# A nanobody against a Nitrososphaeria thioredoxin-like protein

The starting design was a 122-residue nanobody, modelled against a thioredoxin-like protein from Nitrososphaeria. Both chains are numbered sequentially, without an antibody numbering scheme.

Target sequence: MKDLNQGELASATSGKNSLILFYADWCYYCKSFIPIFENSIKNLNDNTVLIGSVKLNEDENPLWDKYGINAVPTLIAFSKNKIQHRRDAKKGVGLTRRDIEAILSNIGAKS

Starting binder: QVQLQESGGGLVQAGGSLRLSCAASGSTSGIENMGWYRQAPGKEREFVATINRDGGTIYADSVKGRFTISRDNAKNTVYLQMNSLKPEDTAVYYCAVALNEIGLRGGGRPYWGQGTQVTVSS

Predicted structure:
Amino acid sequence: MKDLNQGELASATSGKNSLILFYADWCYYCKSFIPIFENSIKNLNDNTVLIGSVKLNEDENPLWDKYGINAVPTLIAFSKNKIQHRRDAKKGVGLTRRDIEAILSNIGAKS
Amino acid sequence: QVQLQESGGGLVQAGGSLRLSCAASGSTSGIENMGWYRQAPGKEREFVATINRDGGTIYADSVKGRFTISRDNAKNTVYLQMNSLKPEDTAVYYCAVALNEIGLRGGGRPYWGQGTQVTVSS
């Protein structure tokens, strides 16, 4: 999984299917979740979903507002510049494997 | 308002050990997460280790097996035991504490210390 720059993110979100992890490197639940997410996607048998990550270390990053992100880690599935599904971190929990399973199921990626 | 004071940095020969400490003061009752980051000259600040209130730890791959993070909740102090030090570990080490384990915009960023220099000579 690689961090996307602004142009790469624009290409990914405009495509048919993308799954983007938004995170901050100072965020504890982000640090605990990333290995779980990476392990889950490496076993994925679906080459039609572009998977990447975006670092939101700074409050001034406009992507917080652009995608209505108030907490990280956040998973967002995009298709053709539209948010299709999302999983937002919950206080005390963050994101879990169940959140990965749910969003992958919703976009049909396990087939 | 949280204030952080690092200590324990210095000059050490390769293979040596140092123990960093960081004491938090001020409005400390809400601290959930404490950790260490470092920045070498000409490089971006990078994650070293973090520990949550319950003692769960996460380490960067580059320090696993050599560094141990611990905390004393009664003293609001986090420690970094650094063993088997290498010249590549030379950096300013920053303490960081956070009131949340999730990253919240505007309220989730950690408080940062001023940094303490660690220099590892060959």
């Amino acid at each position: 999984m690689k961090d996307l720059n602004q142009g790469e993110l624009a290409s990914a979100t405009s495509g048919k299917n993308s799954l983007i992890l938004f995170y901050a490197d100072w965020c504890y639940y982000c640090k605990s979740f990333i290995p779980i997410f990476e392990n889950s996607i490496k076993n994925l048998n679906d080459n039609t979903v572009l998977i990447g990550s975006v670092k939101l270390n700074e409050d001034e990053n406009p992507l917080w507002d652009k995608y209505g992100i108030n907490a990280v880690p956040t998973l967002i599935a995009f298709s053709k510049n539209k948010i299709q599904h999302r999983r937002d971190a919950k206080k005390g929990v963050g994101l879990t494997r169940r959140d990965i399973e749910a969003i992958l199921s919703n976009i049909g990626a396990k087939s | 308002q949280v204030q952080l004071q690092e200590s324990g940095g210095g000059l050490v020969q390769a293979g040596g050990s140092l123990r960093l400490s960081c004491a938090a003061s001020g409005s400390t009752s809400g601290i959930e997460n404490m950790g260490w980051y470092r920045q070498a000259p000409g490089k971006e600040r990078e994650f070293v280790a973090t520990i949550n209130r319950d003692g769960g730890t996460i380490y960067a791959d580059s320090v696993k097996g050599r560094f141990t993070i611990s905390r004393d909740n009664a003293k609001n102090t986090v420690y970094l035991q650094m063993n088997s030090l290498k010249p590549e570990d030379t950096a300013v080490y920053y303490c960081a504490v956070a009131l949340n384990e999730i990253g919240l915009r505007g309220g989730g960023r950690p408080y940062w210390g001023q940094g303490t220099q660690v220099t590892v000579s060959s």

Nothing was assayed, so every structure and every effect on binding here is a model's prediction.

The binder's CDR1 and CDR2 gathered around target Tyr28, while its framework residues Tyr37 and Phe47 lay against target Trp26 and Lys31, respectively. CDR3 ran past the target's Tyr29 and Ala71, and its two arginines reached the acidic target residues Glu58, Asp59 and Asp65. Each variant was made from the best design so far, called the reference, and compared with it.

## The CDR2 edge and the CDR3 loop

Asn52Phe, in CDR2, was predicted to make the binder bind the target less well. Asn52 had both rested against target Tyr28 and hydrogen-bonded to it, whereas the variant could not be placed with confidence. Phenylalanine cannot make that side-chain bond and needs more room, either of which may have mattered.

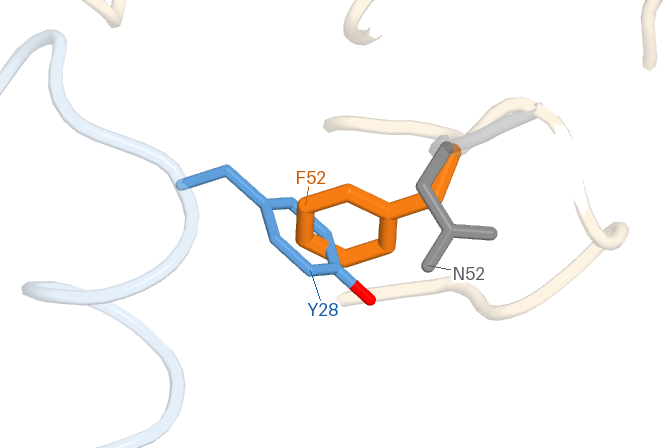
Asn52Phe beside target Tyr28, with the variant laid onto the earlier pose and the old side chain in gray, the new one in orange and the target in blue. Only one of the repeated predictions is pictured each time, with dashes for its possible hydrogen bonds; only those that persist from model to model count as bonds in the text.

Ile102Trp, in CDR3, came out behind the reference in predicted binding. The isoleucine had nestled against target Tyr29, Ala89 and Lys91, and with tryptophan the docking became uncertain. Both residues are hydrophobic, so the size or shape of the indole was the likelier problem.

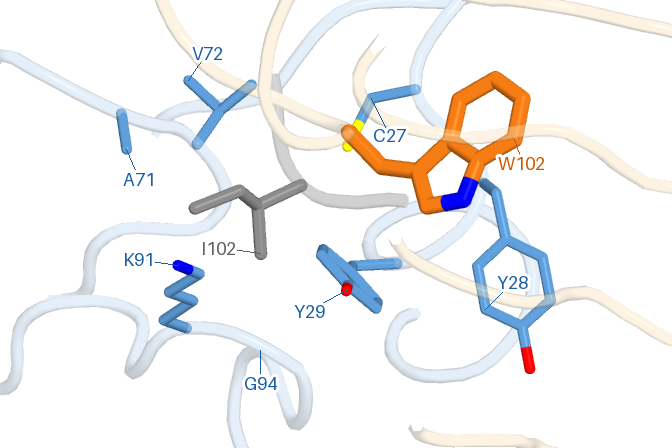
Ile102Trp with nearby target residues, including Tyr29, Ala71 and Lys91.

Carrying Arg109Phe and Pro110Phe, the binder formed a weaker predicted interaction than the reference. Both original residues had touched target Trp26, and Arg109 had also formed salt bridges with target Glu58 and Asp59. No reliable pose emerged. The pair removed a positive charge and a backbone constraint at once, so neither change could be singled out.

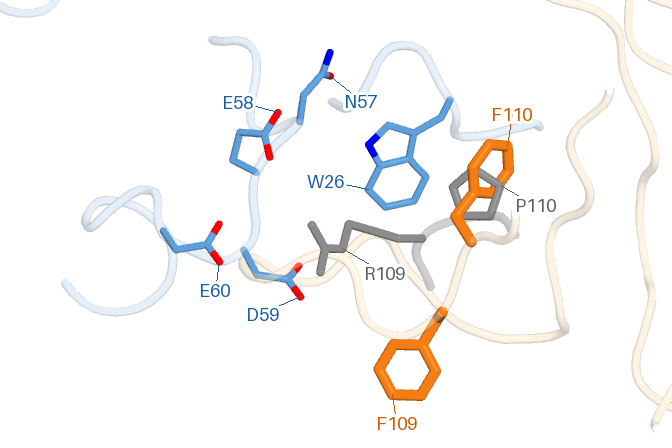
Arg109Phe and Pro110Phe laid onto the earlier pose, near target Trp26, Glu58 and Asp59.

The Gly107Ser variant looked like a better binder in the model and became the reference. Neither residue held a lasting contact with the target, so the contacts did not explain the gain. Serine allows fewer backbone conformations than glycine and may have steadied CDR3.

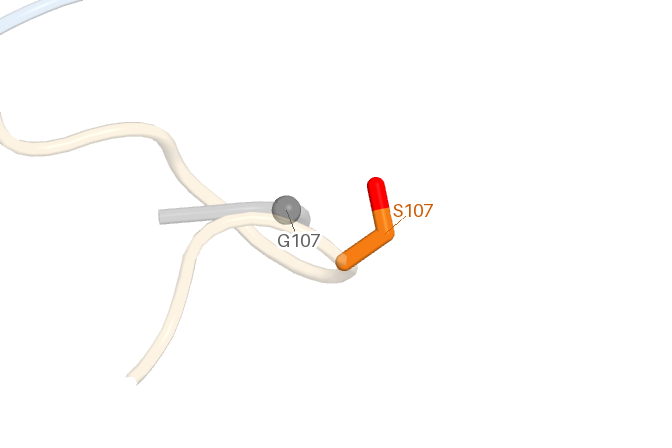
Gly107Ser, with no target residue close enough to be drawn.

## CDR2 and the helix carrying target Tyr28

Gly56Lys together with Ile58Phe weakened predicted affinity. Binder position 56 only grazed target Tyr28, before and after. Ile58 had spanned target Tyr28, Lys31 and Ser32, but Phe58 kept only Tyr28 and Ser32. A flat ring may have fitted this helix face less well than a branched chain, although the lysine could also have contributed.

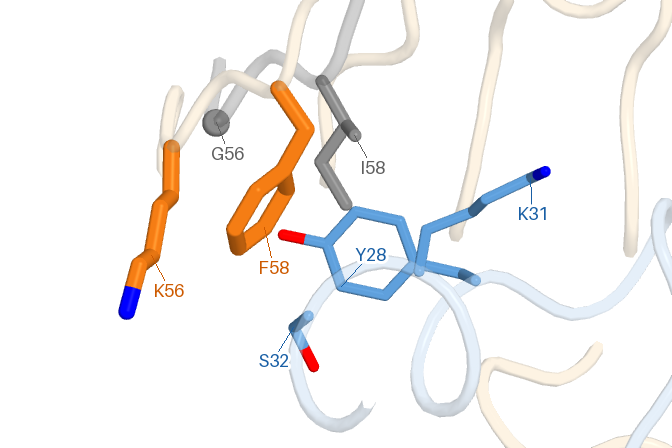
Gly56Lys and Ile58Phe near target Tyr28, Lys31 and Ser32.

Thr50Trp made the binder bind better in the prediction and was carried forward with Ser107. Like the threonine, Trp50 leaned on target Tyr28, and its broad aromatic face plausibly covered that ring more fully. The neighbours adjusted too: the backbone of binder Gly56 gained a hydrogen bond to Tyr28, while binder Glu101 lost its backbone bond to the same residue.

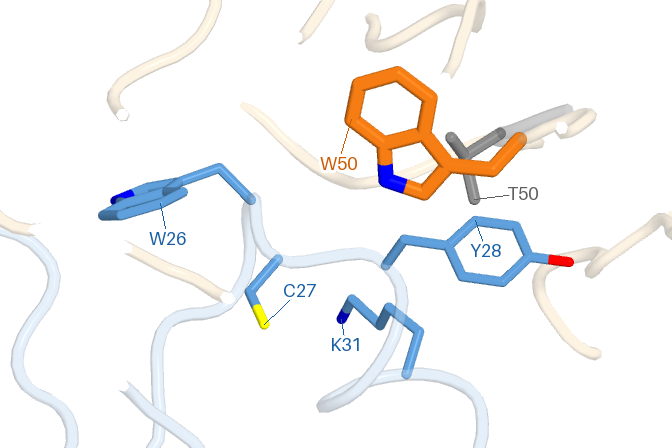
Thr50Trp with target Trp26, Cys27, Tyr28 and Lys31.

## Across the CDR3 and CDR2 contacts

Gly103Trp, in CDR3, was computed to fall far behind the reference. The glycine had made a backbone-to-backbone hydrogen bond with target Val72, and the variant had no dependable binding pose. A main chain lying that close to the target may leave little room for a large side chain, at least with the surrounding binder residues as they then stood.

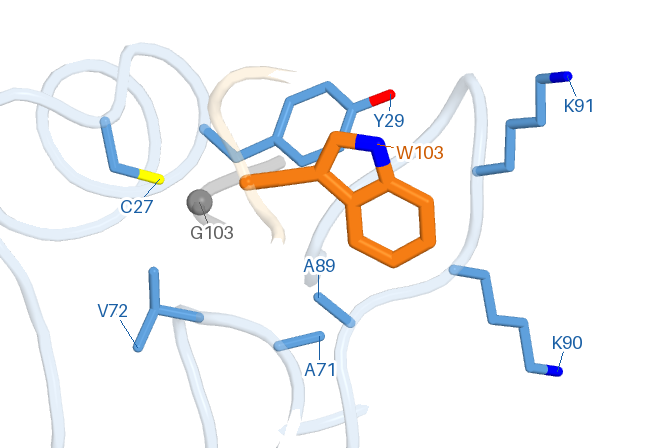
Gly103Trp near target Tyr29, Ala71, Val72 and Lys91.

With Ile58Tyr, the modelled interaction was far weaker than the reference's. The isoleucine's contacts with target Tyr28, Lys31 and Ser32 gave way to an uncertain placement. This time the change stood alone, which strengthened the inference that the spot suited a compact aliphatic residue better than an aromatic one.

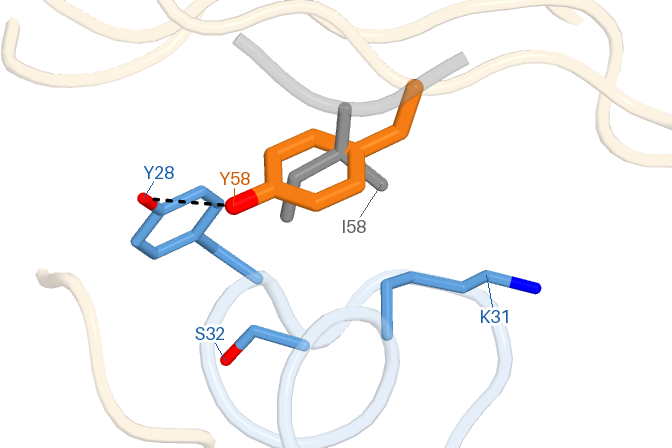
Ile58Tyr beside target Tyr28, Lys31 and Ser32.

The Arg105Tyr variant looked like a much worse binder in the model. Arg105 had formed a salt bridge with target Asp65, hydrogen-bonded to the backbone of target Asp59, and lain against Asp59 and Trp64. The variant did not dock convincingly. Tyrosine can pack against a tryptophan, but it has no positive charge to offer the carboxylates, which probably accounted for much of the loss.

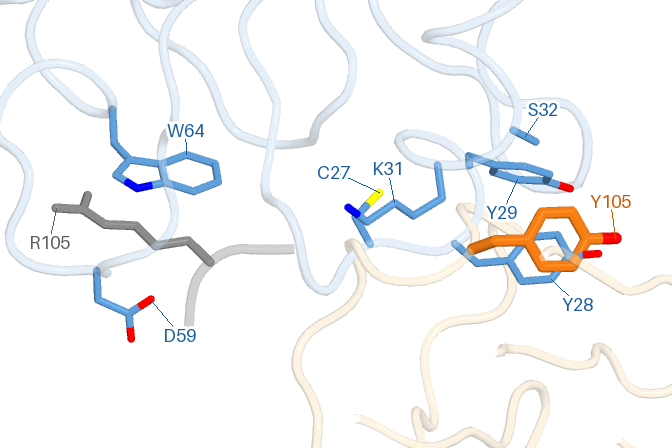
Arg105Tyr laid onto the earlier pose, with target residues including Asp59 and Trp64.

## Around target Tyr28 and Tyr29

Asn33Gly, in CDR1, sharply lowered predicted affinity. Asn33 had sat against target Tyr28, and glycine made no steady contact. Binder Gly56 also lost its hydrogen bond to Tyr28, and binder Glu101 lost both of its bonds to target Tyr29. Some contacts appeared in exchange, with binder Ile102 reaching target Ala71 and Ala89 and binder Arg105 pairing backbones with target Asn70, but they did not compensate. A side chain at position 33 seemed to support the arrangement around both tyrosines.

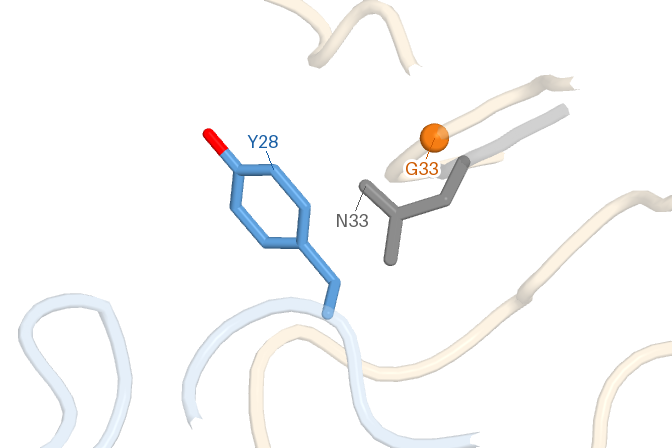
Asn33Gly next to target Tyr28.

Glu101Trp was predicted to make the binder bind worse. Glu101 had touched target Tyr28 and Tyr29, bonding to the latter through both backbone and side chain. Trp101 lost those bonds and instead lay against target Tyr29, Ala71, Ala89, Lys90 and Lys91.

The rest of the interface shifted with it. Binder Phe47 and Ile102 picked up target Tyr28, and Ile102 also reached Cys27, but binder Asn33 let go of Tyr28 and binder Tyr37 lost its packing and hydrogen bond at target Asp25. The indole had found a surface to cover, apparently at too high a cost elsewhere.

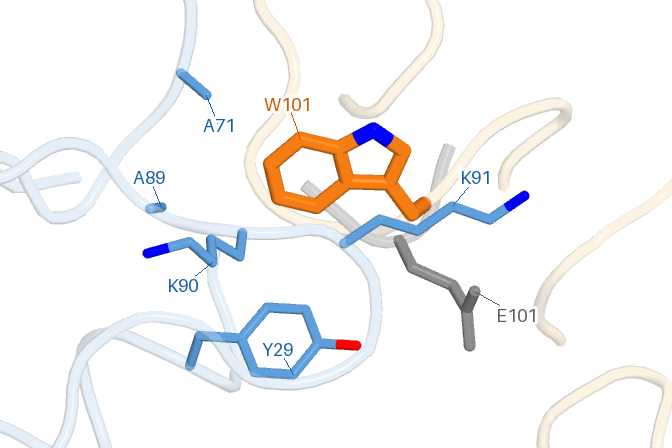
Glu101Trp near target Tyr29, Ala71, Ala89, Lys90 and Lys91, with the old binder laid onto the new pose.

Ile102Asp landed far behind the reference in predicted binding. In this reference Ile102 packed only against target Tyr29, yet replacing it left the model without a trustworthy complex. Burying a carboxylate beside an aromatic ring costs hydration, a likely penalty here.

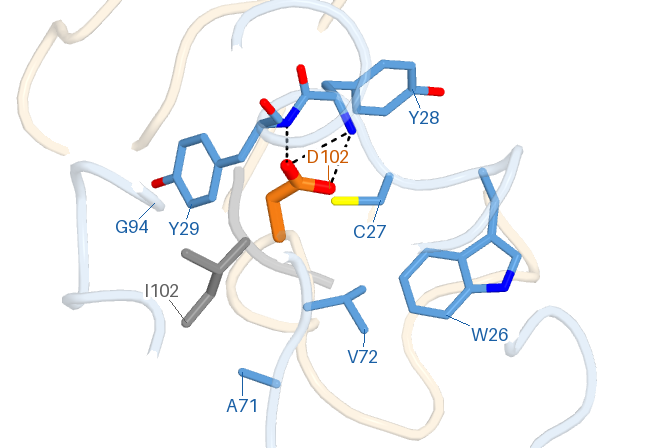
Ile102Asp among target residues including Tyr28, Tyr29 and Val72.

Carrying Arg53Ser and Ile58Tyr, the binder had a far weaker computed interaction than the reference. Arg53 had no consistent target contact, whereas Ile58 had been touching target Tyr28, Lys31 and Ser32. The pose was again unresolved. Since Ile58Tyr had already done comparable harm alone, the result showed only that Ser53 did not rescue it.

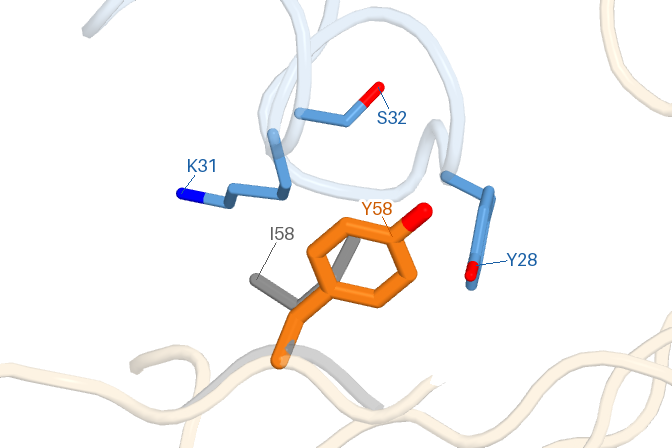
The Ile58Tyr change in this variant, laid onto the earlier pose beside target Tyr28, Lys31 and Ser32.

The Ile102Lys variant looked far worse than the reference as a predicted binder. The isoleucine's packing on target Tyr29 was replaced by no well-defined pose. With both charges and a bulky aromatic now disfavored, the position appeared to prefer a moderately sized nonpolar side chain.

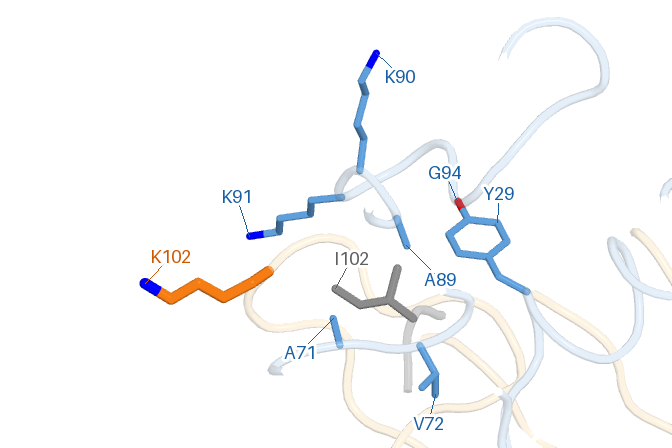
Ile102Lys laid onto the earlier pose, near target Tyr29, Ala89, Lys90 and Lys91.

## CDR3 and its CDR1 neighbour

Leu104Gly combined with Arg109Glu greatly weakened predicted affinity. Leu104 had touched target Ala71. Arg109 had lain on target Trp26, bonded to the backbone of Asn57 and formed salt bridges with Glu58 and Asp59. The variant found no convincing placement. Putting a glutamate beside two acidic residues should be repulsive, but the missing leucine side chain could have mattered as well.

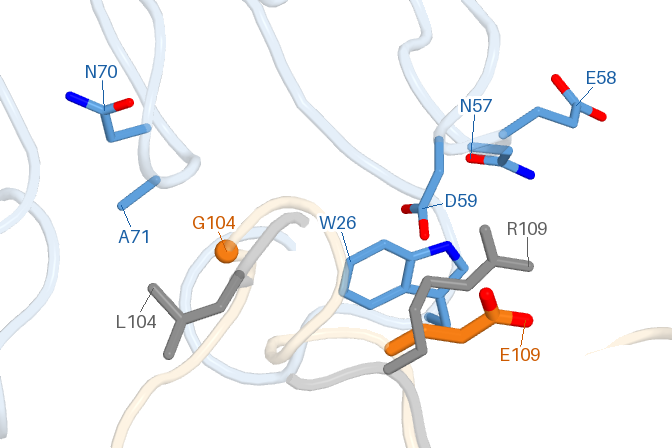
Leu104Gly and Arg109Glu near target Trp26, Glu58, Asp59 and Ala71.

Asn33Phe with Gly103Trp made the binder bind better in the model, and both changes joined the reference. Phe33 touched target Tyr28 and Tyr29, where asparagine had reached only Tyr28. Trp103 kept the backbone bond to target Val72 and added packing against Tyr29, Ala71, Ala89, Lys90 and Lys91. Binder Ile102 gained target Trp26, Cys27 and Tyr28. Meanwhile, binder Gly56 lost its bond to Tyr28, and binder Glu101 lost its packing on Tyr28 and its backbone bond to Tyr29.

Gly103Trp alone had been strongly unfavorable on the same reference, so its effect depended on Phe33. Perhaps the phenylalanine let CDR3 settle in a way that made room for the indole, which covered the same target residues that Trp101 had. Asn33Phe was never tried alone, so how much each change contributed remained unknown.

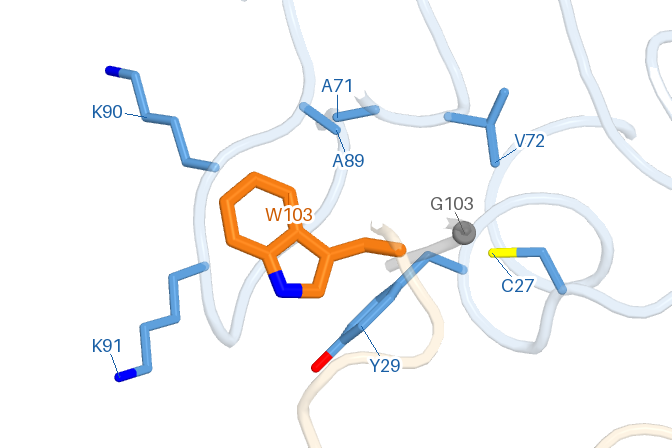
The Gly103Trp change in this variant, with target Tyr29, Ala71, Val72, Ala89, Lys90 and Lys91.

Ala98Gly plus Leu99Ser came out ahead of the reference in predicted binding, and both were kept. Neither position had a steady target contact before or after, so the contacts offered no explanation. Smaller residues at the base of CDR3 might have eased the loop's fit.

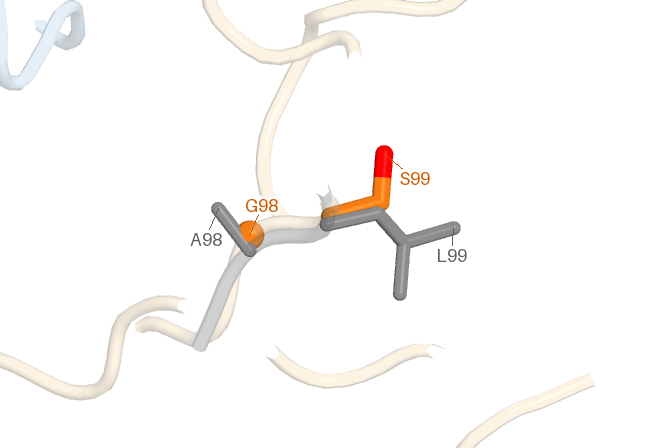
Ala98Gly and Leu99Ser, with no target residue near enough to be drawn.

## The whole interface

The best design overall carried Asn33Phe, Thr50Trp, Ala98Gly, Leu99Ser, Gly103Trp and Gly107Ser. It was predicted to bind far better than the starting design, with a confidently modelled interface.

Final binder: QVQLQESGGGLVQAGGSLRLSCAASGSTSGIEFMGWYRQAPGKEREFVAWINRDGGTIYADSVKGRFTISRDNAKNTVYLQMNSLKPEDTAVYYCAVGSNEIWLRGSGRPYWGQGTQVTVSS

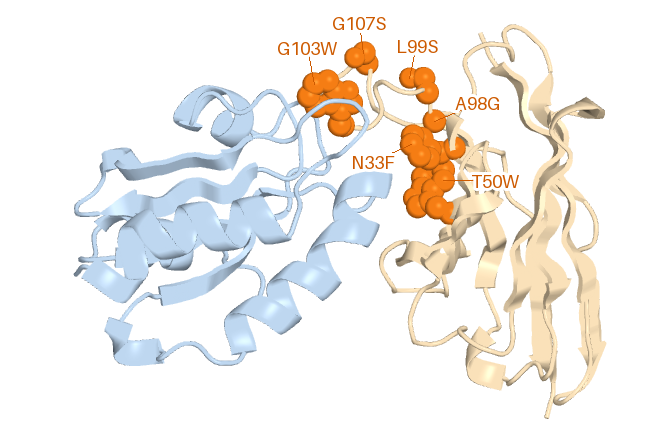
The final complex, with the target in pale blue, the binder in pale orange and the side chains that differ from the start as orange spheres.

The predictions favored hydrophobic cover for the target's Tyr28 and Tyr29. That came from binder Phe33 and Trp50, with medium-sized aliphatic side chains at Ile58 and Ile102. Asn52 was preferred over phenylalanine at the edge of that cluster. The target surface spanning Ala71 and Ala89 to Lys91 accepted a tryptophan from binder position 103, with the backbone bond to Val72 intact, but this was favored only alongside Phe33.

On the acidic side, the predictions favored keeping the binder's arginines: Arg105 for target Asp65 and Asp59, and Arg109 for Asp59, although Arg109 was only ever changed as part of a pair. Binder Tyr37, Arg109, Pro110 and Trp112 surrounded target Trp26, and framework Glu44 formed a salt bridge with target Lys55. Small CDR3 residues away from the interface, Ser107 and the Gly98 and Ser99 pair, were also favored.

The changes to avoid, by these predictions, were glycine at binder position 33, aromatics at 52 or 58, tryptophan at 101, charge or extra bulk at 102, and loss of the positive charges facing the target's acidic patch.